Reading the interface of a minibinder against a Chryseobacterium DUF1287 protein

The surface this binder covers is mostly loops, with a few strand residues among them. It belongs to a DUF1287 domain-containing protein from Chryseobacterium, and it mixes prolines, tyrosines and aliphatic side chains with charged groups. The binder is a helical miniprotein of 63 residues. All structures and outcomes here are computed rather than measured, so real binding may differ.

Target sequence: MKKFFSIFIVLLFVFFGKAQAQFAQKLSDAALSLTKDKVTYDPAYYSIKYPNGDVASDKGVCTDVIIRAYRKLGIDLQKEVHEDMKKNFSKYPKKFGLKKPDTNIDHRRVPNLMVFFAKFGKSKSIETKPELYAPGDIVTWLLPGNLTHIGIVVNKKSADGKRYLIVHNIGAGQVIEDCLFKFTITGHYQYSK

Starting binder sequence: MSDRDKKNILRTFLKKAHKALKSKGSKKYIEDLKKDFQEFIKEHEFDEESKKIVEKLKKELGL

Folding the sequences together gives this model.
């Protein structure tokens, strides 16, 4: 009985590892597909549909890359973040001065996504070692000027082969760049629901 | 820091300013955003395209 139980536990771990790798590859592919879309960086506030709301498909900011990539996999982060904020508003950052959740913006703020991913996902090392980052990982940064930023690690290597590239929108649309270690990393997450 | 990076950072400032002003963000948040923006432009030189973004941000933030 002990031998069969130990074998069963090992098989379960192998199965979970394979399923996680498949999701990570799908998220990487979804993020890469977004680089085919012509998107203009647009910082304006919009009222959007709920659930499954988005701003116009030719517009977006950094968080919309994450939202759109997950949407391609059938995960509605607008709904998931907003619904958690309704139940747990005190656990989310208050620096924006809002008194209640807002379906138009809850999922479009990097600090809110960081809380959400830390709670429902897996927080990973933020050390500047390229082997610690894999396709499908979510990374957050602090940019010069004290600005928060977010992107997705994708399955493409830098020219020197040492690190994976990032899909993000830092102001030039949804693009792939070699920027993983260009700014201070503030968060590193995996989330598959 | 490249001119491309500086321009992208300025666009991010524009995003945050528009969100804060439209969503009636707190006075403290808007004040902190102004301070961070002013420090950024003080520390860097900008190409002509980026200078236009700087002036737009100054106008929108009341600077």
């Amino acid at each position: 009985m002990k031998k069969f139980f130990s074998i069963f536990i090992v098989l379960l771990f192998v199965f979970f590892g394979k399923a996680q790798a498949q999701f990570a590859q799908k998220l990487s592919d979804a993020a890469l597909s977004l680089t085919k879309d012509k998107v203009t960086y647009d910082p304006a506030y919009y009222s959007i549909k709920y659930p499954n709301g988005d701003v116009a498909s030719d517009k977006g900011v950094c968080t919309d890359v994450i939202i759109r990539a997950y949407r391609k996999l059938g995960i509605d982060l607008q709904k998931e973040v907003h619904e958690d904020m309704k139940k747990n508003f005190s656990k989310y950052p208050k620096k924006f001065g809002l008194k209640k959740p807002d379906t138009n913006i809850d999922h479009r703020r990097v600090p809110n996504l960081m809380v959400f991913f830390a709670k429902f996902g897996k927080s990973k090392s933020i050390e500047t070692k390229p082997e610690l980052y894999a396709p499908g990982d979510i990374v957050t940064w602090l940019l010069p000027g004290n600005l928060t930023h977010i992107g997705i690690v994708v399955n493409k290597k830098s020219a020197d082969g040492k690190r994976y590239l990032i899909v993000h929108n830092i102001g030039a649309g949804q693009v792939i760049e070699d920027c993983l270690f260009k700014f201070t990393i503030t968060g590193h997450y995996q989330y598959s629901k | 820091m490249s001119d491309r990076d500086k321009k992208n950072i300025l666009r991010t400032f524009l995003k945050k300013a528009h969100k804060a002003l439209k969503s009636k963000g707190s006075k403290k948040y808007i004040e902190d955003l102004k301070k961070d923006f002013q420090e950024f432009i003080k520390e860097h030189e900008f190409d002509e395209e980026s200078k236009k973004i700087v002036e737009k941000l100054k106008k929108e933030l009341g600077l």

The binder's first helix supplies most of the interface, helped by the second helix and the loop between them. Each variant makes one replacement in the parent, meaning the best design so far.

Where does the N8D variant stand relative to the parent? Result: Behind it in predicted binding. Asn8, in the first helix, rests against the target's Ile170 and Gly171, and with aspartate there the binder cannot be placed reliably. The two side chains are similar in shape, so the likely cost is partly burying a charge.

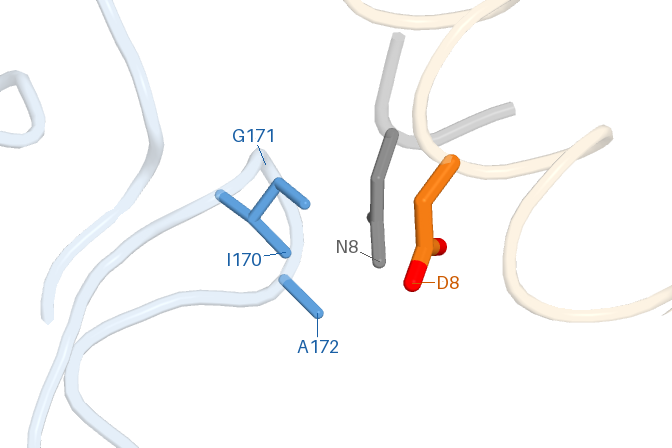
N8D beside target Ile170, Gly171 and Ala172, with the old side chain gray, the new one orange and target residues blue. Each close-up shows one of several predicted models, with close polar atoms joined by dashes; some don't hold up in repeat predictions, and the text doesn't count them.

Which is expected to bind more tightly, the T12P variant or the parent? Result: The parent. Binder Thr12 touches the target's Leu147, while the proline variant has no convincing bound arrangement. Proline lacks a backbone amide hydrogen and probably distorts the middle of the first helix.

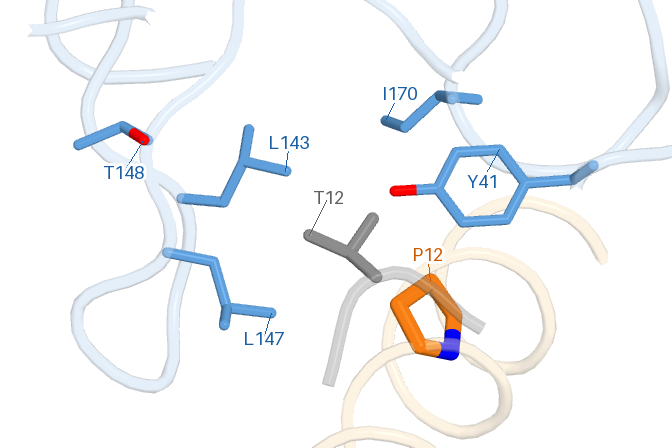
T12P with target Tyr41, Leu143, Leu147, Thr148 and Ile170.

How does F40G affect the bound state? Result: The modelled complex is destabilised. Phe40, in the second helix, lies against the target's Pro144, and glycine leaves the binder's position uncertain. Losing the ring and loosening the helix may both contribute.

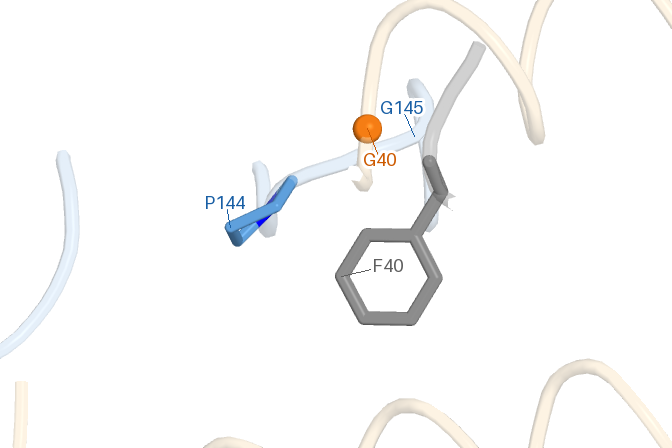
F40G near target Pro144 and Gly145.

Would F40Q disrupt binding? Result: Yes, severely, according to the prediction. Again no dependable complex emerges. Glutamine suits a helix well, so the two replacements together suggest that what matters is the nonpolar ring against target Pro144.

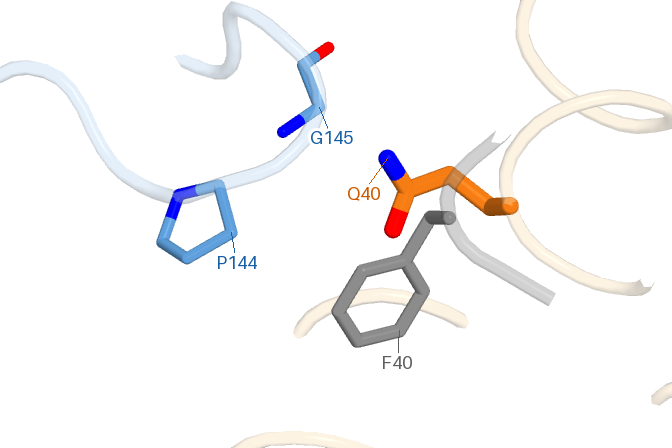
F40Q near target Pro144 and Gly145.

Would the T12L variant be a stronger or a weaker candidate? Result: Neither; its predicted binding is about the same, and the parent stays. Leucine keeps the contact with target Leu147 and also reaches Tyr41 and Ile170. The binder shifts, however, bringing its Lys19 to target Pro43 and taking its Asp36 off target Asn146, a hydrogen-bond partner. The gains and losses may cancel.

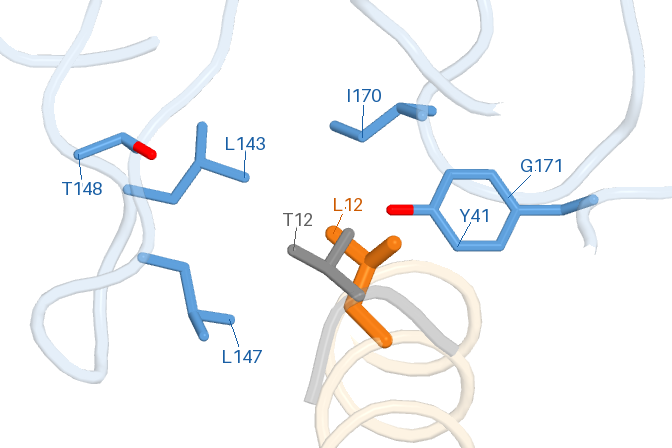
T12L among target Tyr41, Leu143, Leu147 and Ile170.

Is K16W likely to harm binding? Result: Yes, the predicted harm is large. Lys16, in the first helix, lies along target Leu147 and hydrogen-bonds to Thr148. With tryptophan, no binding mode is well supported, perhaps because the rigid ring cannot fit where a flexible chain does.

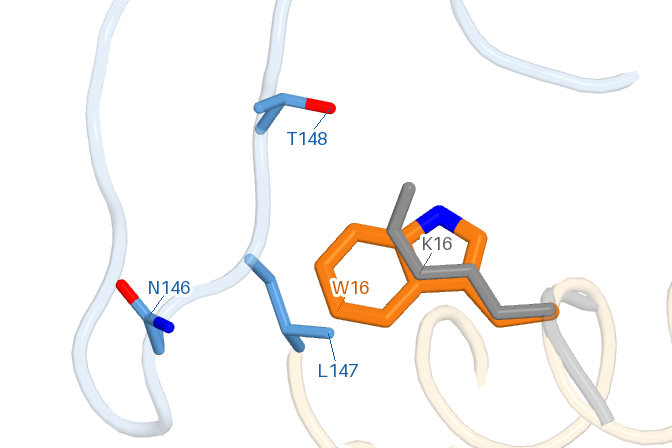
K16W laid onto the parent's pose, with target Asn146, Leu147 and Thr148.

Where does the K15F variant stand against the parent? Result: Ahead in predicted binding, so it becomes the parent. In the first helix, Lys15 touches target Tyr41, Pro43 and Val61. Phenylalanine keeps the last two and trades Tyr41 for Arg108. Binder His18 also gains a hydrogen bond to the Pro43 backbone, and binder Lys19 meets target Arg109. A neutral, greasy side chain plausibly suits this nonpolar patch better than a positive charge close to an arginine.

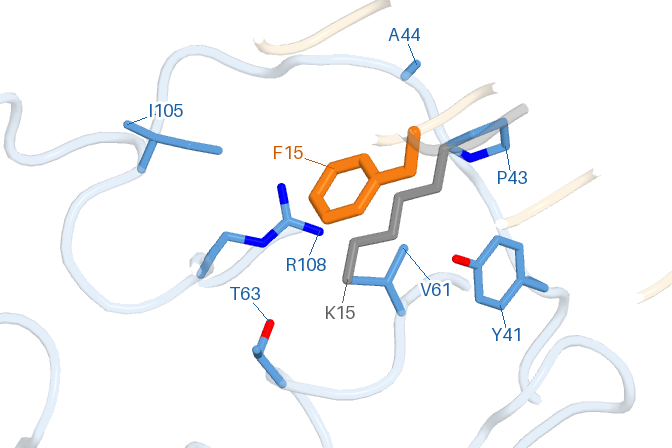
K15F with target Tyr41, Pro43, Val61, Ile105 and Arg108.

Between the D5N variant and the parent, which should bind more tightly? Result: The parent, as modelled. Asp5, early in the first helix, forms a salt bridge with target Lys182, whereas asparagine finds no lasting partner. Since size hardly changes, the charge appears to be what counts.

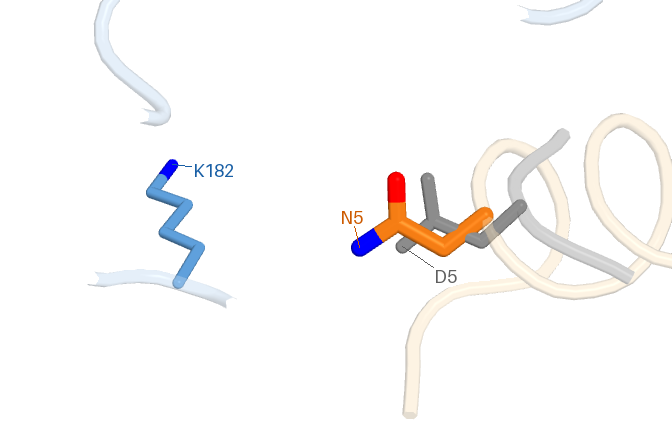
D5N beside target Lys182.

What does L14F do to the bound state? Result: It is predicted to destabilise it. Either side chain at this first-helix position touches target Pro43. Nearby, binder Phe15 moves from target Arg108 to Tyr41, and binder Arg11 replaces Asn8 against target Gly171. These small exchanges do not clearly explain the decline.

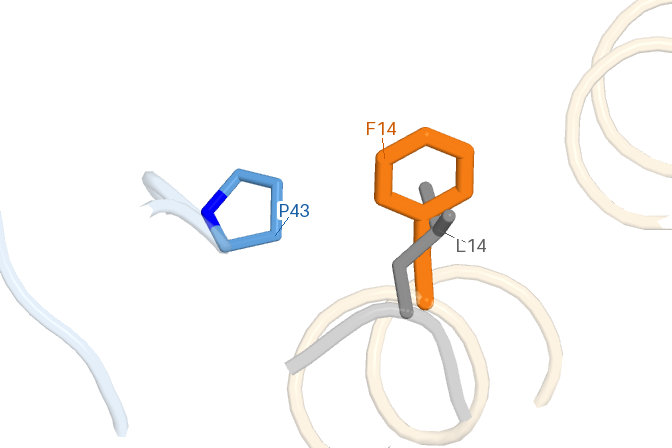
L14F beside target Pro43.

Would I9W disrupt binding? Result: Yes, computed binding suffers greatly. Ile9, in the first helix, sits against target Pro144, which binder Met1 and Phe40 also touch. The variant cannot be positioned with any certainty, suggesting that this shared space is too tight for tryptophan.

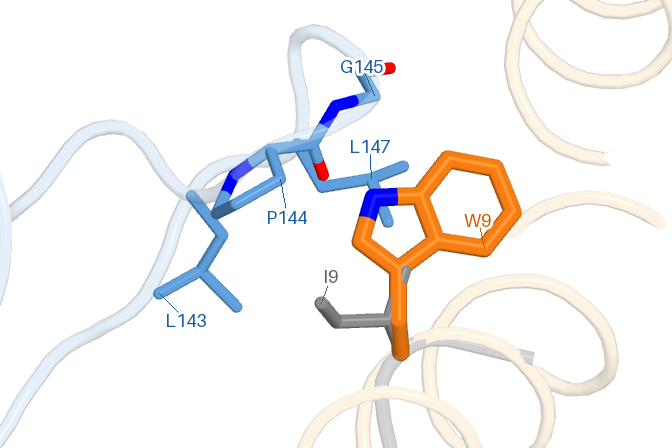
I9W laid onto the parent's pose, with target Leu143, Pro144, Gly145 and Leu147.

Is the D5F variant a stronger or a weaker candidate? Result: Weaker, by prediction. Phenylalanine cannot reproduce the aspartate's salt bridge to target Lys182, and the complex becomes uncertain. As with asparagine, the missing negative charge is a likely cause.

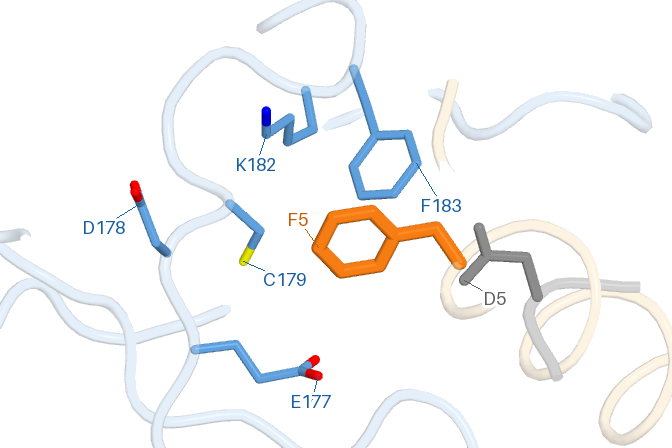
D5F with target Glu177, Asp178, Lys182 and Phe183.

Is Y29R likely to be harmful? Result: Yes, it is expected to weaken binding. Tyr29, in the second helix, leans on target Lys95 and Phe96, while arginine keeps only Phe96. Among other shifts, Ser26 in the binder's loop loses a hydrogen bond to the Lys95 backbone. A positive side chain is probably a poorer neighbour for that lysine than an aromatic ring.

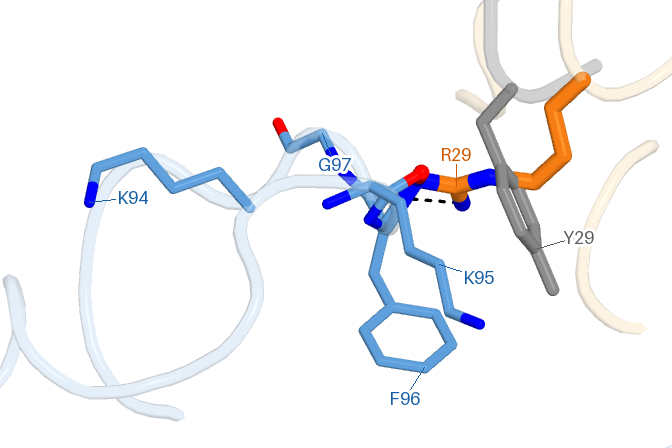
Y29R near target Lys94, Lys95, Phe96 and Gly97.

Where does F15M leave the binder relative to the parent? Result: About level in predicted binding, so Phe15 stays. Methionine touches target Tyr41 and Pro43, giving up Val61 and Arg108, and binder His18 loses its backbone hydrogen bond to Pro43. The similar outcome suggests that nonpolar character matters more here than the ring or those particular contacts.

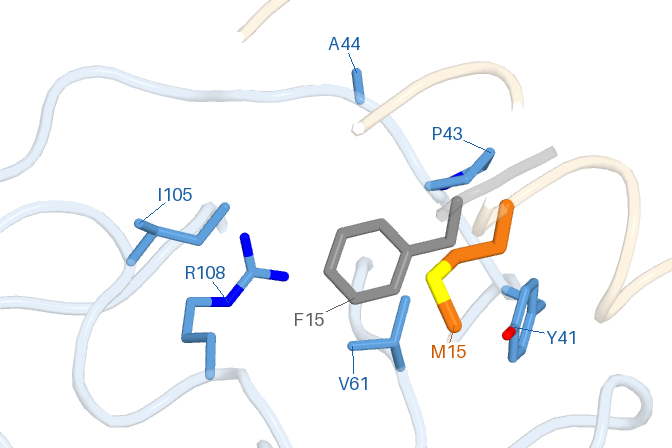
F15M with target Tyr41, Pro43, Val61 and Arg108.

Which binds more tightly in the model, the R11L variant or the parent? Result: The variant, by a wide margin, and it becomes the parent. Arg11, in the first helix, touches target Tyr41 and hydrogen-bonds to the Gly171 backbone. Leucine keeps only Tyr41. Binder Asn8 also leaves Gly171, and binder Lys16 lets go of target Leu147 and Thr148. Lost contacts alone do not explain the gain. Leucine may be cheaper to bury against tyrosine, and it removes a positive charge facing a rather basic surface.

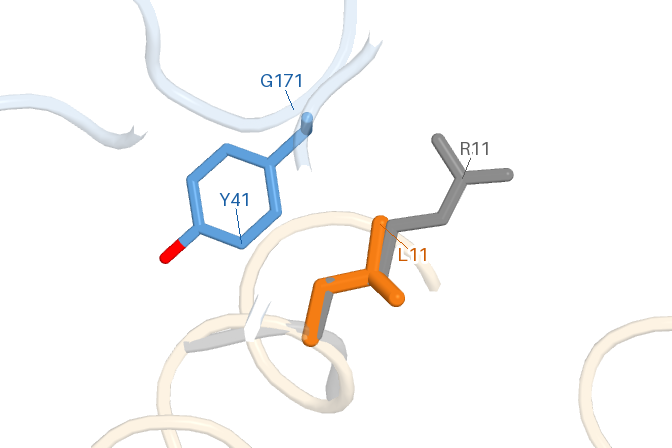
R11L beside target Tyr41 and Gly171.

How does K19D affect the bound state? Result: The modelled complex is stabilised, and this replacement is carried forward. Lys19, late in the first helix, hydrogen-bonds to the target's Arg108 backbone but puts its charge near Arg109. Aspartate exchanges that bond for a salt bridge with Arg109 and still touches target Ile105. Turning repulsion into attraction is the likely benefit. Binder Phe15, Lys16 and His18 also pick up target Ile105, Leu147 and Ala44, respectively.

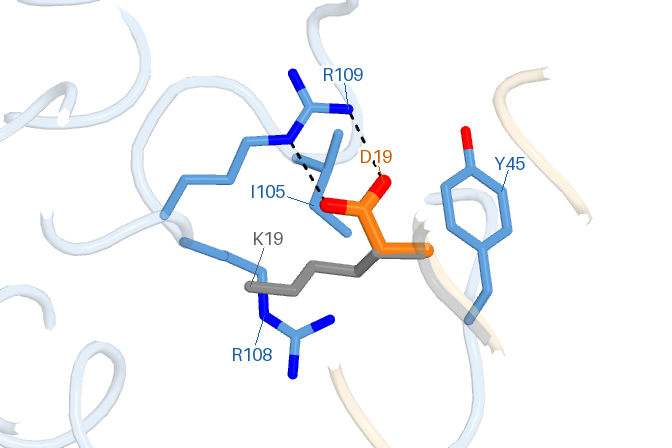
K19D with target Tyr45, Ile105, Arg108 and Arg109.

Would F13S disrupt binding? Result: No, predicted binding is essentially undisturbed, and the parent is kept. Phe13, in the first helix, covers target Gly145 and Leu147, while serine reaches only Leu147. New contacts may compensate: binder Thr12 meets target Leu143, and binder Lys16 and Asp36 make additional contact with target Asn146.

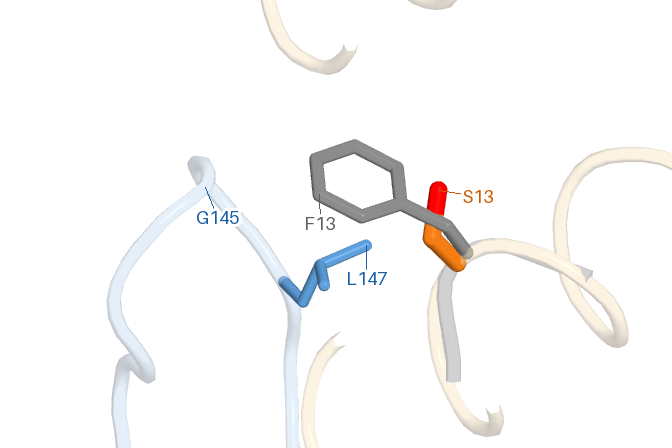
F13S beside target Gly145 and Leu147.

The best design overall combines K15F, R11L and K19D. It is predicted to bind far better than the starting sequence, with a confidently modelled interface.

Final binder sequence: MSDRDKKNILLTFLFKAHDALKSKGSKKYIEDLKKDFQEFIKEHEFDEESKKIVEKLKKELGL

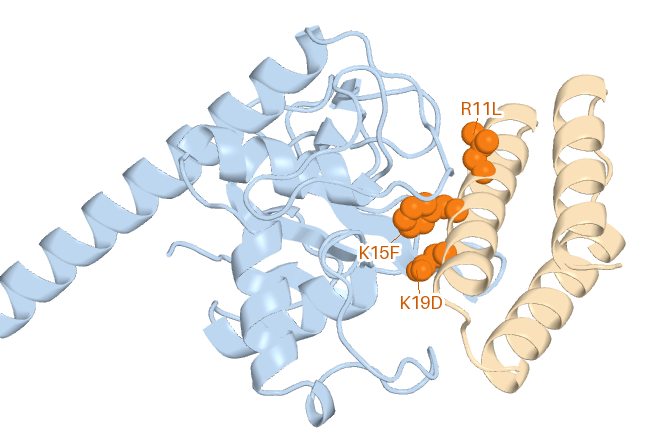
The whole final complex, with the target pale blue, the binder pale orange and the side chains from R11L, K15F and K19D as orange spheres.

For this target, the predictions favor an unbroken first helix with nonpolar side chains in the middle and acidic ones on either side. That means leucine at binder position 11 against target Tyr41, phenylalanine or methionine at 15 against target Pro43, and aspartates at 5 and 19 facing target Lys182 and Arg109. They also favor neutral Asn8 beside target Ile170, Ile9 and Phe40 around target Pro144, and Tyr29 against target Lys95 and Phe96.

There is some freedom at binder positions 12 and 13, which accept leucine and serine, respectively. The predictions argue against proline at 12, tryptophan at 9 or 16, phenylalanine at 14, a negative charge at 8, and positive side chains at 11, 15, 19 or 29.